# Reading a nanobody interface on an OsmC family protein

The starting design is a 126-residue nanobody (VHH) that lies across a helix and a neighboring strand of an OsmC family protein from Lapidilactobacillus. Every structure and binding change here is a computed prediction, not an observation.

Target sequence: METLTFNQTANGLQNTQTETWTFKRGVGYAPVQALVSATAVCESYVYQEILTNSKINYTFEKTVVSYEREETGHVNPIKSMSVTFYLKGVPAEKQGLATRALRLVQANCPVSQSLNPNIQISETIIFDD

Starting nanobody: QVQLQESGGGLVQAGGSLRLSCAASGSSFSSYGLGWYRQAPGKEREFVAGILGDESTLYADSVKGRFTISRDNAKNTVYLQMNSLKPEDTAVYYCAVIREFTVTNGLIEMGKAKYWGQGTQVTVSS

The two are predicted to dock like this:
């Protein structure tokens, strides 16, 4: 299992593990990591749009994504992804709505919708107050 | 820091009922998702029921229809009404603060608990 972390900054979500936008070995993204990163960031933007449109107050802290690859065969494609959103400041009376809104993320994310449907994707909200 | 204190456990015959209470102290009781977990001898702790700040509820399949979770924010207390008790319900019941929720295939699940109470024993005799 590998994990990528994207902190919310003034310049958008930023990966904590790589310094550059490159596919050079040891410097930037491995191709699988780039696919996982695009998925996690797209879902983050979609979720935030849903929350904002639902008039739910929040501060977005970070996104963490973990993924597993198939262990059989020689290609080892992505088997699953777990995308976790860390939020602060969601009012208690809105936390149920924010949690249920996770159900809307995949269907509204172009990147997630472009993936092989066999890839299991789950979304988690953490109220990190 | 949140402190949680369970009460209401005891010995009861199969088919009977118990009501567990969990008193919370510390900041912002109404801000927490709260839940009940249980641990039977020789088993891992398992989710039983949870309640969010908007009072929406979630239940493990094994207790659905028999147990009811509720909260009273004025008293900083969460309750678990347990009806139609079975010997398999015998366990130590723990109150917990829950801040993590996952959706997989449209189903909502409770994640890891953050703070735990000390537990209350429930024993259901056959």
């Amino acid at each position: 299992m590998e994990t990528l972390t994207f902190n919310q900054t003034a310049n958008g979500l930023q990966n904590t593990q790589t310094e550059t936008w490159t596919f050079k070995r040891g410097v930037g993204y491995a191709p699988v990591q780039a696919l996982v990163s695009a998925t996690a960031v797209c879902e983050s933007y979609v979720y935030q749009e849903i929350l904002t449109n639902s008039k739910i107050n929040y501060t977005f802290e970070k996104t963490v994504v973990s993924y597993e690859r198939e262990e059989t065969g020689h290609v080892n494609p992505i088997k699953s992804m777990s995308v976790t959103f860390y939020l602060k400041g969601v009012p208690a009376e809105k936390q149920g709505l924010a949690t249920r809104a996770l159900r809307l993320v995949q269907a509204n994310c172009p990147v997630s919708q472009s993936l092989n449907p066999n890839i299991q994707i789950s979304e988690t909200i953490i109220f990190d107050d | 820091q949140v402190q949680l204190q369970e009460s209401g456990g005891g010995l009861v015959q199969a088919g009977g009922s118990l009501r567990l209470s969990c008193a919370a102290s510390g900041s912002s009781f109404s801000s927490y998702g709260l839940g009940w977990y249980r641990q039977a001898p020789g088993k891992e702790r398992e989710f039983v029921a949870g309640i969010l700040g908007d009072e929406s509820t979630l239940y493990a399949d094994s207790v659905k229809g028999r147990f009811t979770i509720s909260r009273d924010n004025a008293k900083n207390t969460v309750y678990l009404q347990m009806n139609s008790l079975k010997p398999e319900d015998t366990a130590v019941y723990y109150c917990a603060v829950i801040r993590e929720f996952t959706v997989t295939n449209g189903l909502i699940e409770m994640g890891k608990a953050k703070y735990w109470g000390q537990g209350t024993q429930v024993t259901v005799s056959s």

Numbering runs sequentially along each chain, with no antibody scheme. In CDR3, the backbones of R99, F101 and V103 hydrogen-bond to target strand residues F127, I125 and E123, respectively. The side chains of F101, V103 and I108 pack against the target helix, which S31 in CDR1 and D54 in CDR2 also touch.

Each variant is built on the best design so far, the incumbent, and compared with it. Residues belong to the nanobody unless marked as the target's.

## 1. N105W

N105W, in CDR3, is predicted to bind worse than the start and is dropped. The asparagine only grazes target Q120, whereas tryptophan packs against it and donates or accepts a hydrogen bond. R99 also gains a salt bridge with target D129. These added contacts do not explain the decline.

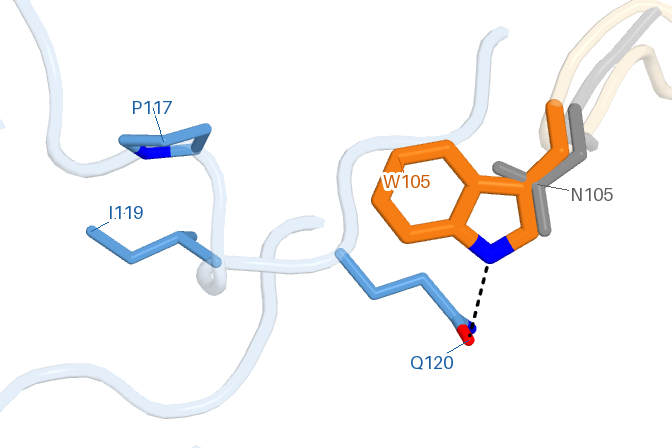
N105W near target P117, I119 and Q120, with the old side chain gray, the new one orange and target residues blue. Dashes in these pictures mark polar contacts in a single prediction; the description keeps to bonds found in a majority of the models.

## 2. S30R/G33Y/G53N/G106D

S30R/G33Y/G53N/G106D scores far below the start and yields no reliable pose. Originally, S30 and G53 brush target A92, and the G106 backbone hydrogen-bonds to target R103. Replacing three glycines could crowd the interface or strain the loops, but no single substitution can be blamed.

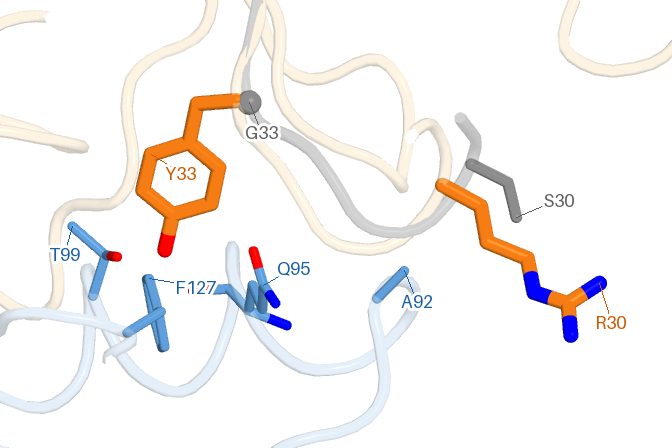
G33Y and S30R, laid onto the earlier pose, near target A92, Q95, T99 and F127.

## 3. S31G

S31G, in CDR1, is predicted to be harmless but no help, so the start stays. The backbone hydrogen bond to target Q95 gives way to a faint contact with target A92, and D54 stops packing on target E93. The serine appears dispensable.

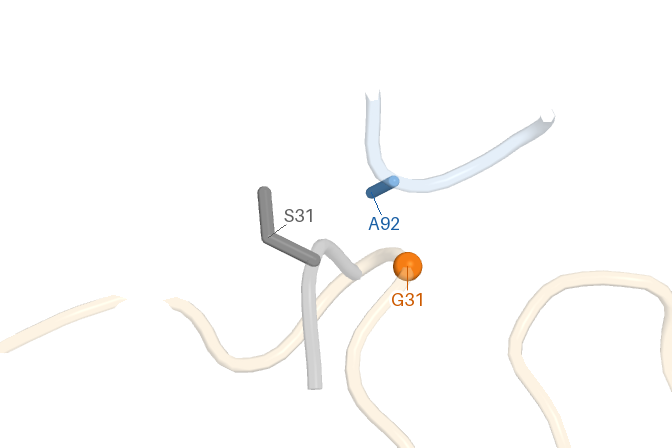
S31G near target A92, with the old binder laid onto the new pose.

## 4. F29S/S56Y

F29S/S56Y is predicted to bind better and becomes the incumbent. Position 29 makes no lasting target contact either way. In CDR2, S56 hardly reaches target G96 and R100, while tyrosine packs on both, although G106 loses its hydrogen bond to target R103.

A flat ring suits the helix surface exposed by a glycine and can lie along an arginine. That makes Y56 the likelier contributor, but the pair is not separated.

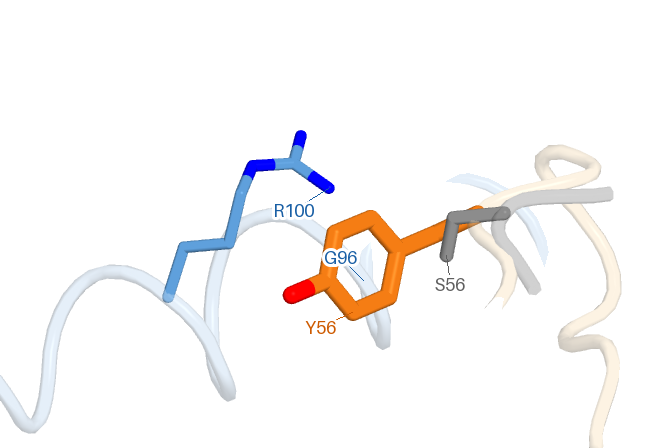
S56Y beside target G96 and R100.

## 5. F101W

F101W, in CDR3, is computed to be strongly unfavorable and is discarded. Phenylalanine packs between target T99 on the helix and target I125 and F127 on the strand. Tryptophan keeps the backbone hydrogen bond but loses the packing on target I125.

D54 also loses its packing on target E93 and a salt bridge with target R100, and gains at L52, T102 and G106 do not compensate. The larger ring probably fits poorly and shifts the neighboring loop.

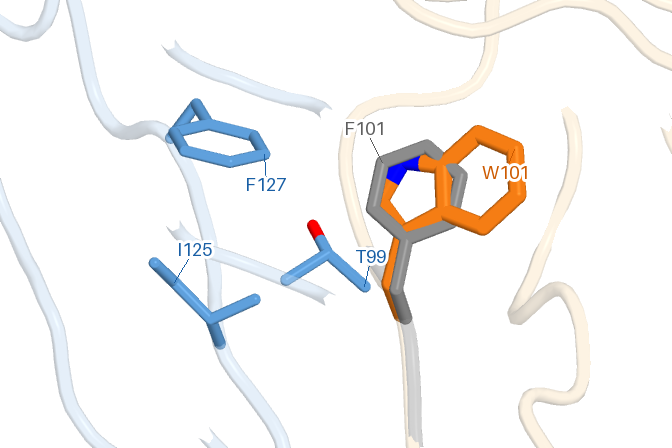
F101W among target T99, I125 and F127.

## 6. Y56L/T102Y

Y56L/T102Y is predicted to bind far worse, with no dependable pose. It removes both the ring lying on target G96 and R100 and the threonine that hydrogen-bonds to target T124. Either loss could matter, especially as β-branched threonine suits a strand-like backbone.

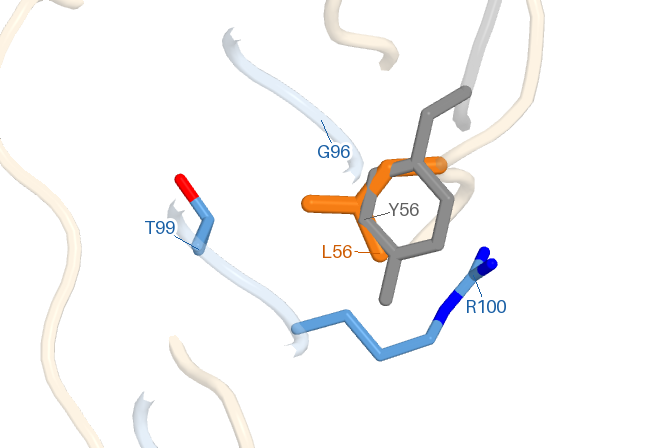
Y56L near target G96, T99 and R100.

## 7. S31N/F101L/T102H/N105P

S31N/F101L/T102H/N105P falls far below the incumbent in score, and its placement is uncertain. S31 and N105 touch the target only lightly, so suspicion falls on the strand-pairing segment. Leucine may underfill the space between target T99, I125 and F127, and histidine may not reproduce the hydrogen bond to target T124. Proline could also distort CDR3.

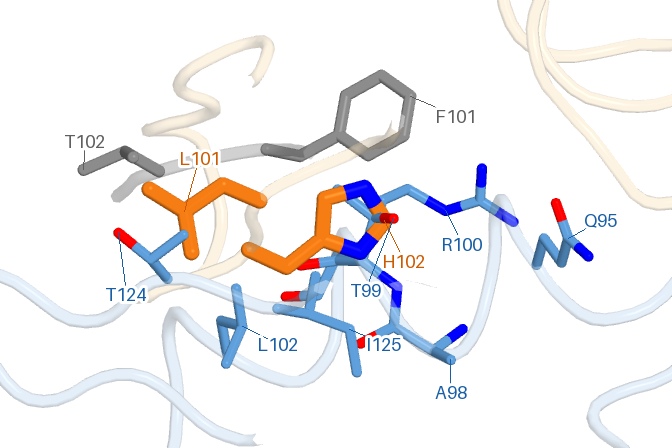
F101L and T102H, laid onto the earlier pose, near target T99, L102, T124 and I125.

## 8. S31A/D54S/E100T/N105H

The combination S31A/D54S/E100T/N105H is predicted to be very harmful, and no trustworthy pose emerges. In the incumbent, D54 forms a salt bridge with target R100, and E100 packs on target T124 and I126. Serine lacks the charge and threonine the reach, which are plausible costs that this variant cannot separate.

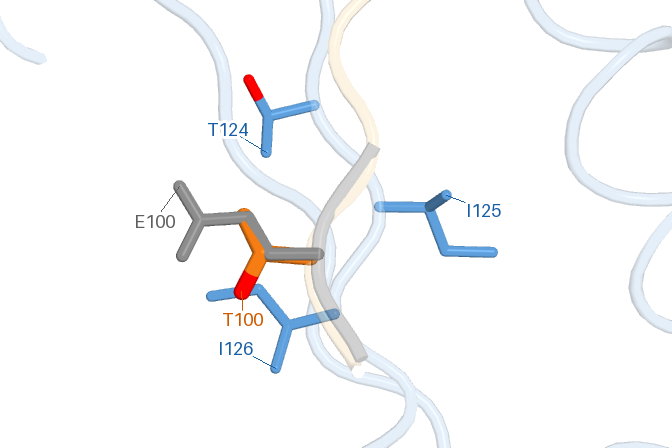
E100T near target T124, I125 and I126.

## 9. Y32K/T104N

Y32K/T104N is predicted to bind much worse and is set aside. Both positions have only glancing contacts, which thin further: position 32 no longer reaches target Q95, nor position 104 target Q120.

R99 trades its hydrogen bond to the target D129 backbone for a salt bridge with target D128, while D54 and E100 lose packing on target E93 and T124, respectively. These marginal residues may help position their loops.

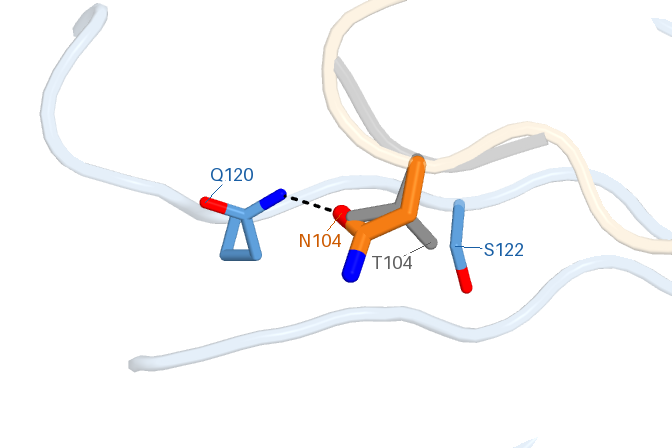
T104N beside target Q120 and S122.

## 10. Y32F/G33D/Y56W/I108V

Y32F/G33D/Y56W/I108V scores far below the incumbent and cannot be placed reliably. Three substitutions look conservative, yet Y56W enlarges the ring on target G96 and R100, and I108V shortens a side chain resting on target T99, R100 and R103. G33D adds a charge where glycine just reaches target Q95. The cause remains unresolved.

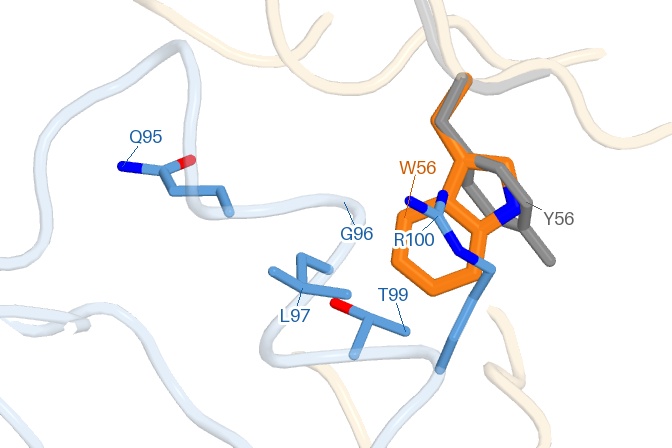
Y56W, laid onto the earlier pose, near target G96, L97, T99 and R100.

## 11. S31T/L34M/G53S/R99S

S31T/L34M/G53S/R99S is computed to be favorable, and all four substitutions carry forward. G53 only skims the helix, whereas serine hydrogen-bonds to the backbone of target A92, E93 and G96 and packs on target E93. A small hydroxyl is well suited to exposed backbone near the start of a helix.

Y32 now packs on target A92 and L52 on target T99 and R100, though D54 leaves target E93. T31 touches lightly, and M34 has no steady contact. S99 loses the hydrogen bond to target D129 but keeps the backbone pairing with target F127. G53S is the most visible explanation, although it is not isolated.

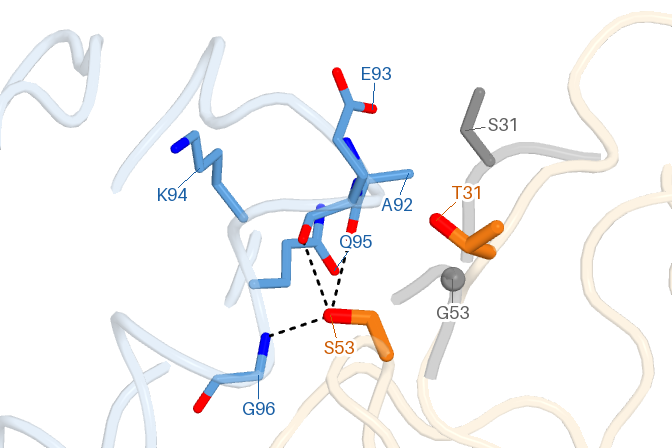
G53S and S31T along target A92 through G96.

## 12. T31P

T31P scores about level with the incumbent, so threonine stays. Proline packs on target A92 and E93, which threonine merely brushes, without a clear predicted benefit. As with S31G, this CDR1 position seems tolerant.

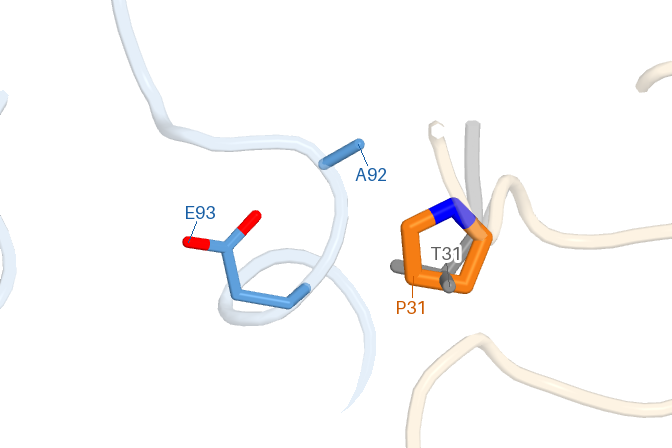
T31P beside target A92 and E93.

## 13. S53L/V103Q

S53L/V103Q is predicted to be severely harmful and is not kept. Leucine packs on target A92 but cannot replace serine's hydroxyl, and the hydrogen bonds to the helix disappear. Neighboring L52 and D54 lose packing too.

Glutamine retains valine's contacts and adds a hydrogen bond to target E123. The visible damage therefore centers on CDR2, though a polar group against target L102 may also cost something.

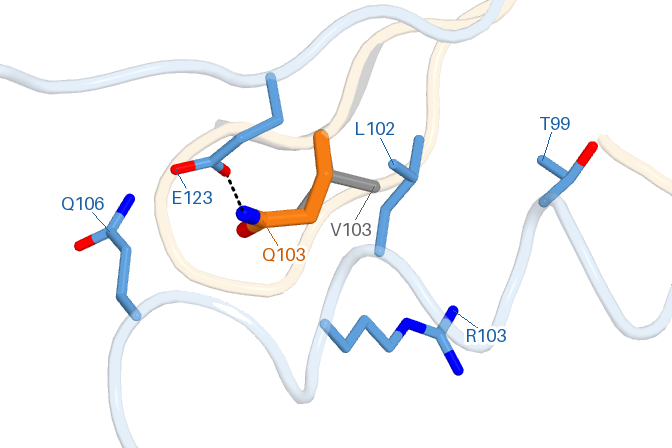
V103Q near target L102, R103 and E123.

## 14. E100K/F101R/G106N/K114R

E100K/F101R/G106N/K114R is computed to be highly unfavorable, leaving no credible pose. G106 and K114 are peripheral in the incumbent, but E100 and F101 sit on the target strand. Reversing one's charge and putting arginine into the other's largely nonpolar site, by target I125 and F127, are the likelier problems.

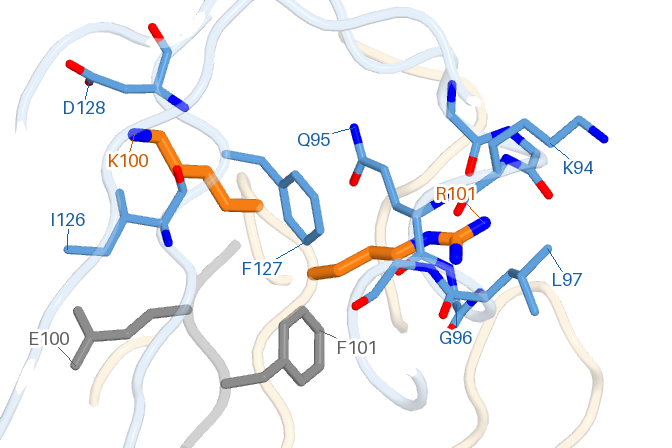
F101R and E100K, laid onto the earlier pose, near target Q95, I126, F127 and D128.

## 15. L52R/T104S

L52R/T104S is predicted to bind far worse, and its pose is unresolved. L52 in CDR2 packs on target G96, T99 and R100, so arginine would bring a long, positive side chain up to another arginine. Serine also removes a methyl group from T104, which packs on target Q120 and S122. Both may contribute.

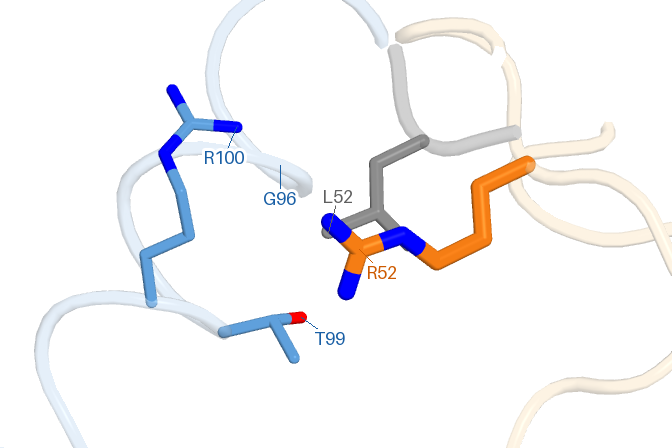
L52R near target G96, T99 and R100.

## 16. L52H/I108Q

With L52H/I108Q, the design scores far below the incumbent and lacks a reliable pose. Both substitutions make a nonpolar helix contact polar, with L52 covering target G96, T99 and R100, and I108 covering target R100 and R103. Despite their charged tips, those arginines have hydrocarbon stems that probably prefer nonpolar partners.

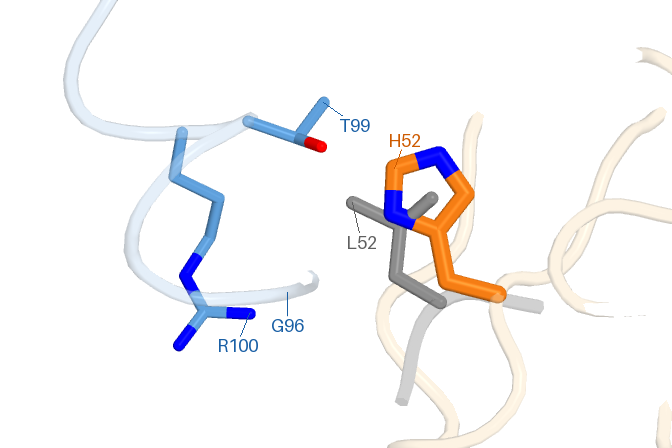
L52H near target G96, T99 and R100.

## 17. Y56R

Y56R alone is predicted to bind much worse, so tyrosine remains. In the incumbent, it packs on target R100 and hydrogen-bonds to target R103. Arginine makes only slight contact with target R100, and L52 loses its packing on target T99. Lost ring packing and repulsion between like charges are reasonable explanations.

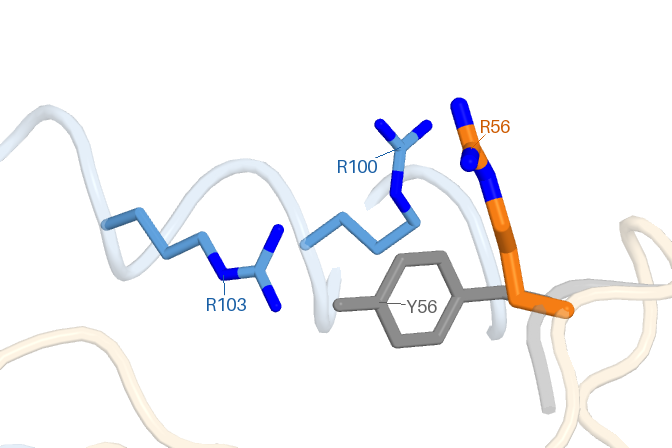
Y56R beside target R100 and R103.

## 18. G33S

G33S, in CDR1, is predicted to be helpful and becomes the incumbent. Glycine has no persistent target contact, and serine only just reaches target G96, which hardly explains the gain. A small side chain may steady the loop or fill a gap, whereas the larger tyrosine and aspartate appear only in combinations predicted to be harmful.

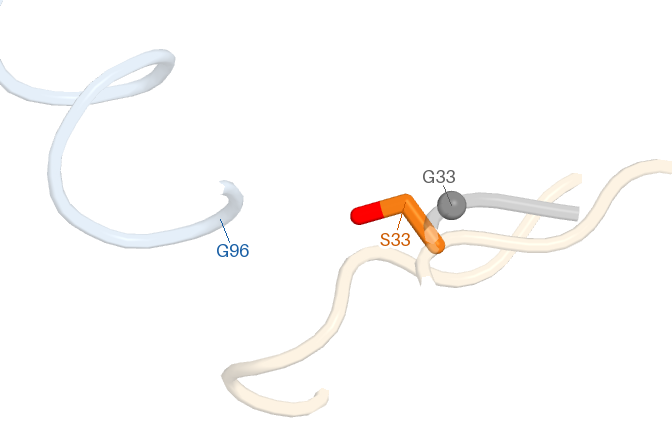
G33S near target G96.

## The final design and what the target wants

The best design carries F29S/S31T/G33S/L34M/G53S/S56Y/R99S. It is predicted to bind far better than the start, with a confidently modeled interface.

Final nanobody: QVQLQESGGGLVQAGGSLRLSCAASGSSSSTYSMGWYRQAPGKEREFVAGILSDEYTLYADSVKGRFTISRDNAKNTVYLQMNSLKPEDTAVYYCAVISEFTVTNGLIEMGKAKYWGQGTQVTVSS

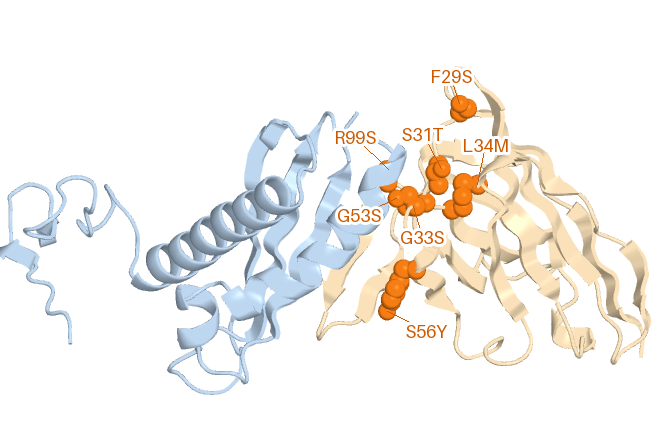
The whole final complex, with the target pale blue, the binder pale orange and side chains that differ from the start as orange spheres.

Along the target strand, the predictions favor backbone pairing from CDR3 positions 99, 101 and 103. Position 99 needs no long side chain, but phenylalanine at 101 is clearly preferred over tryptophan. E100, T102, V103 and T104 are best retained, although they are changed only in combinations.

On the target helix, the predictions favor small hydroxyl side chains at 33 and 53, with S53 bonding to the backbone and Y32 packing nearby. Around target R100 and R103, they favor nonpolar L52 and I108, acidic D54 and aromatic Y56. Position 31 is comparatively forgiving.

The predictions argue against positive charge beside those arginines, extra bulk at 101 and tryptophan at 105. More tentatively, they disfavor polar replacements at 52 and 108 and large residues at 33 and 53.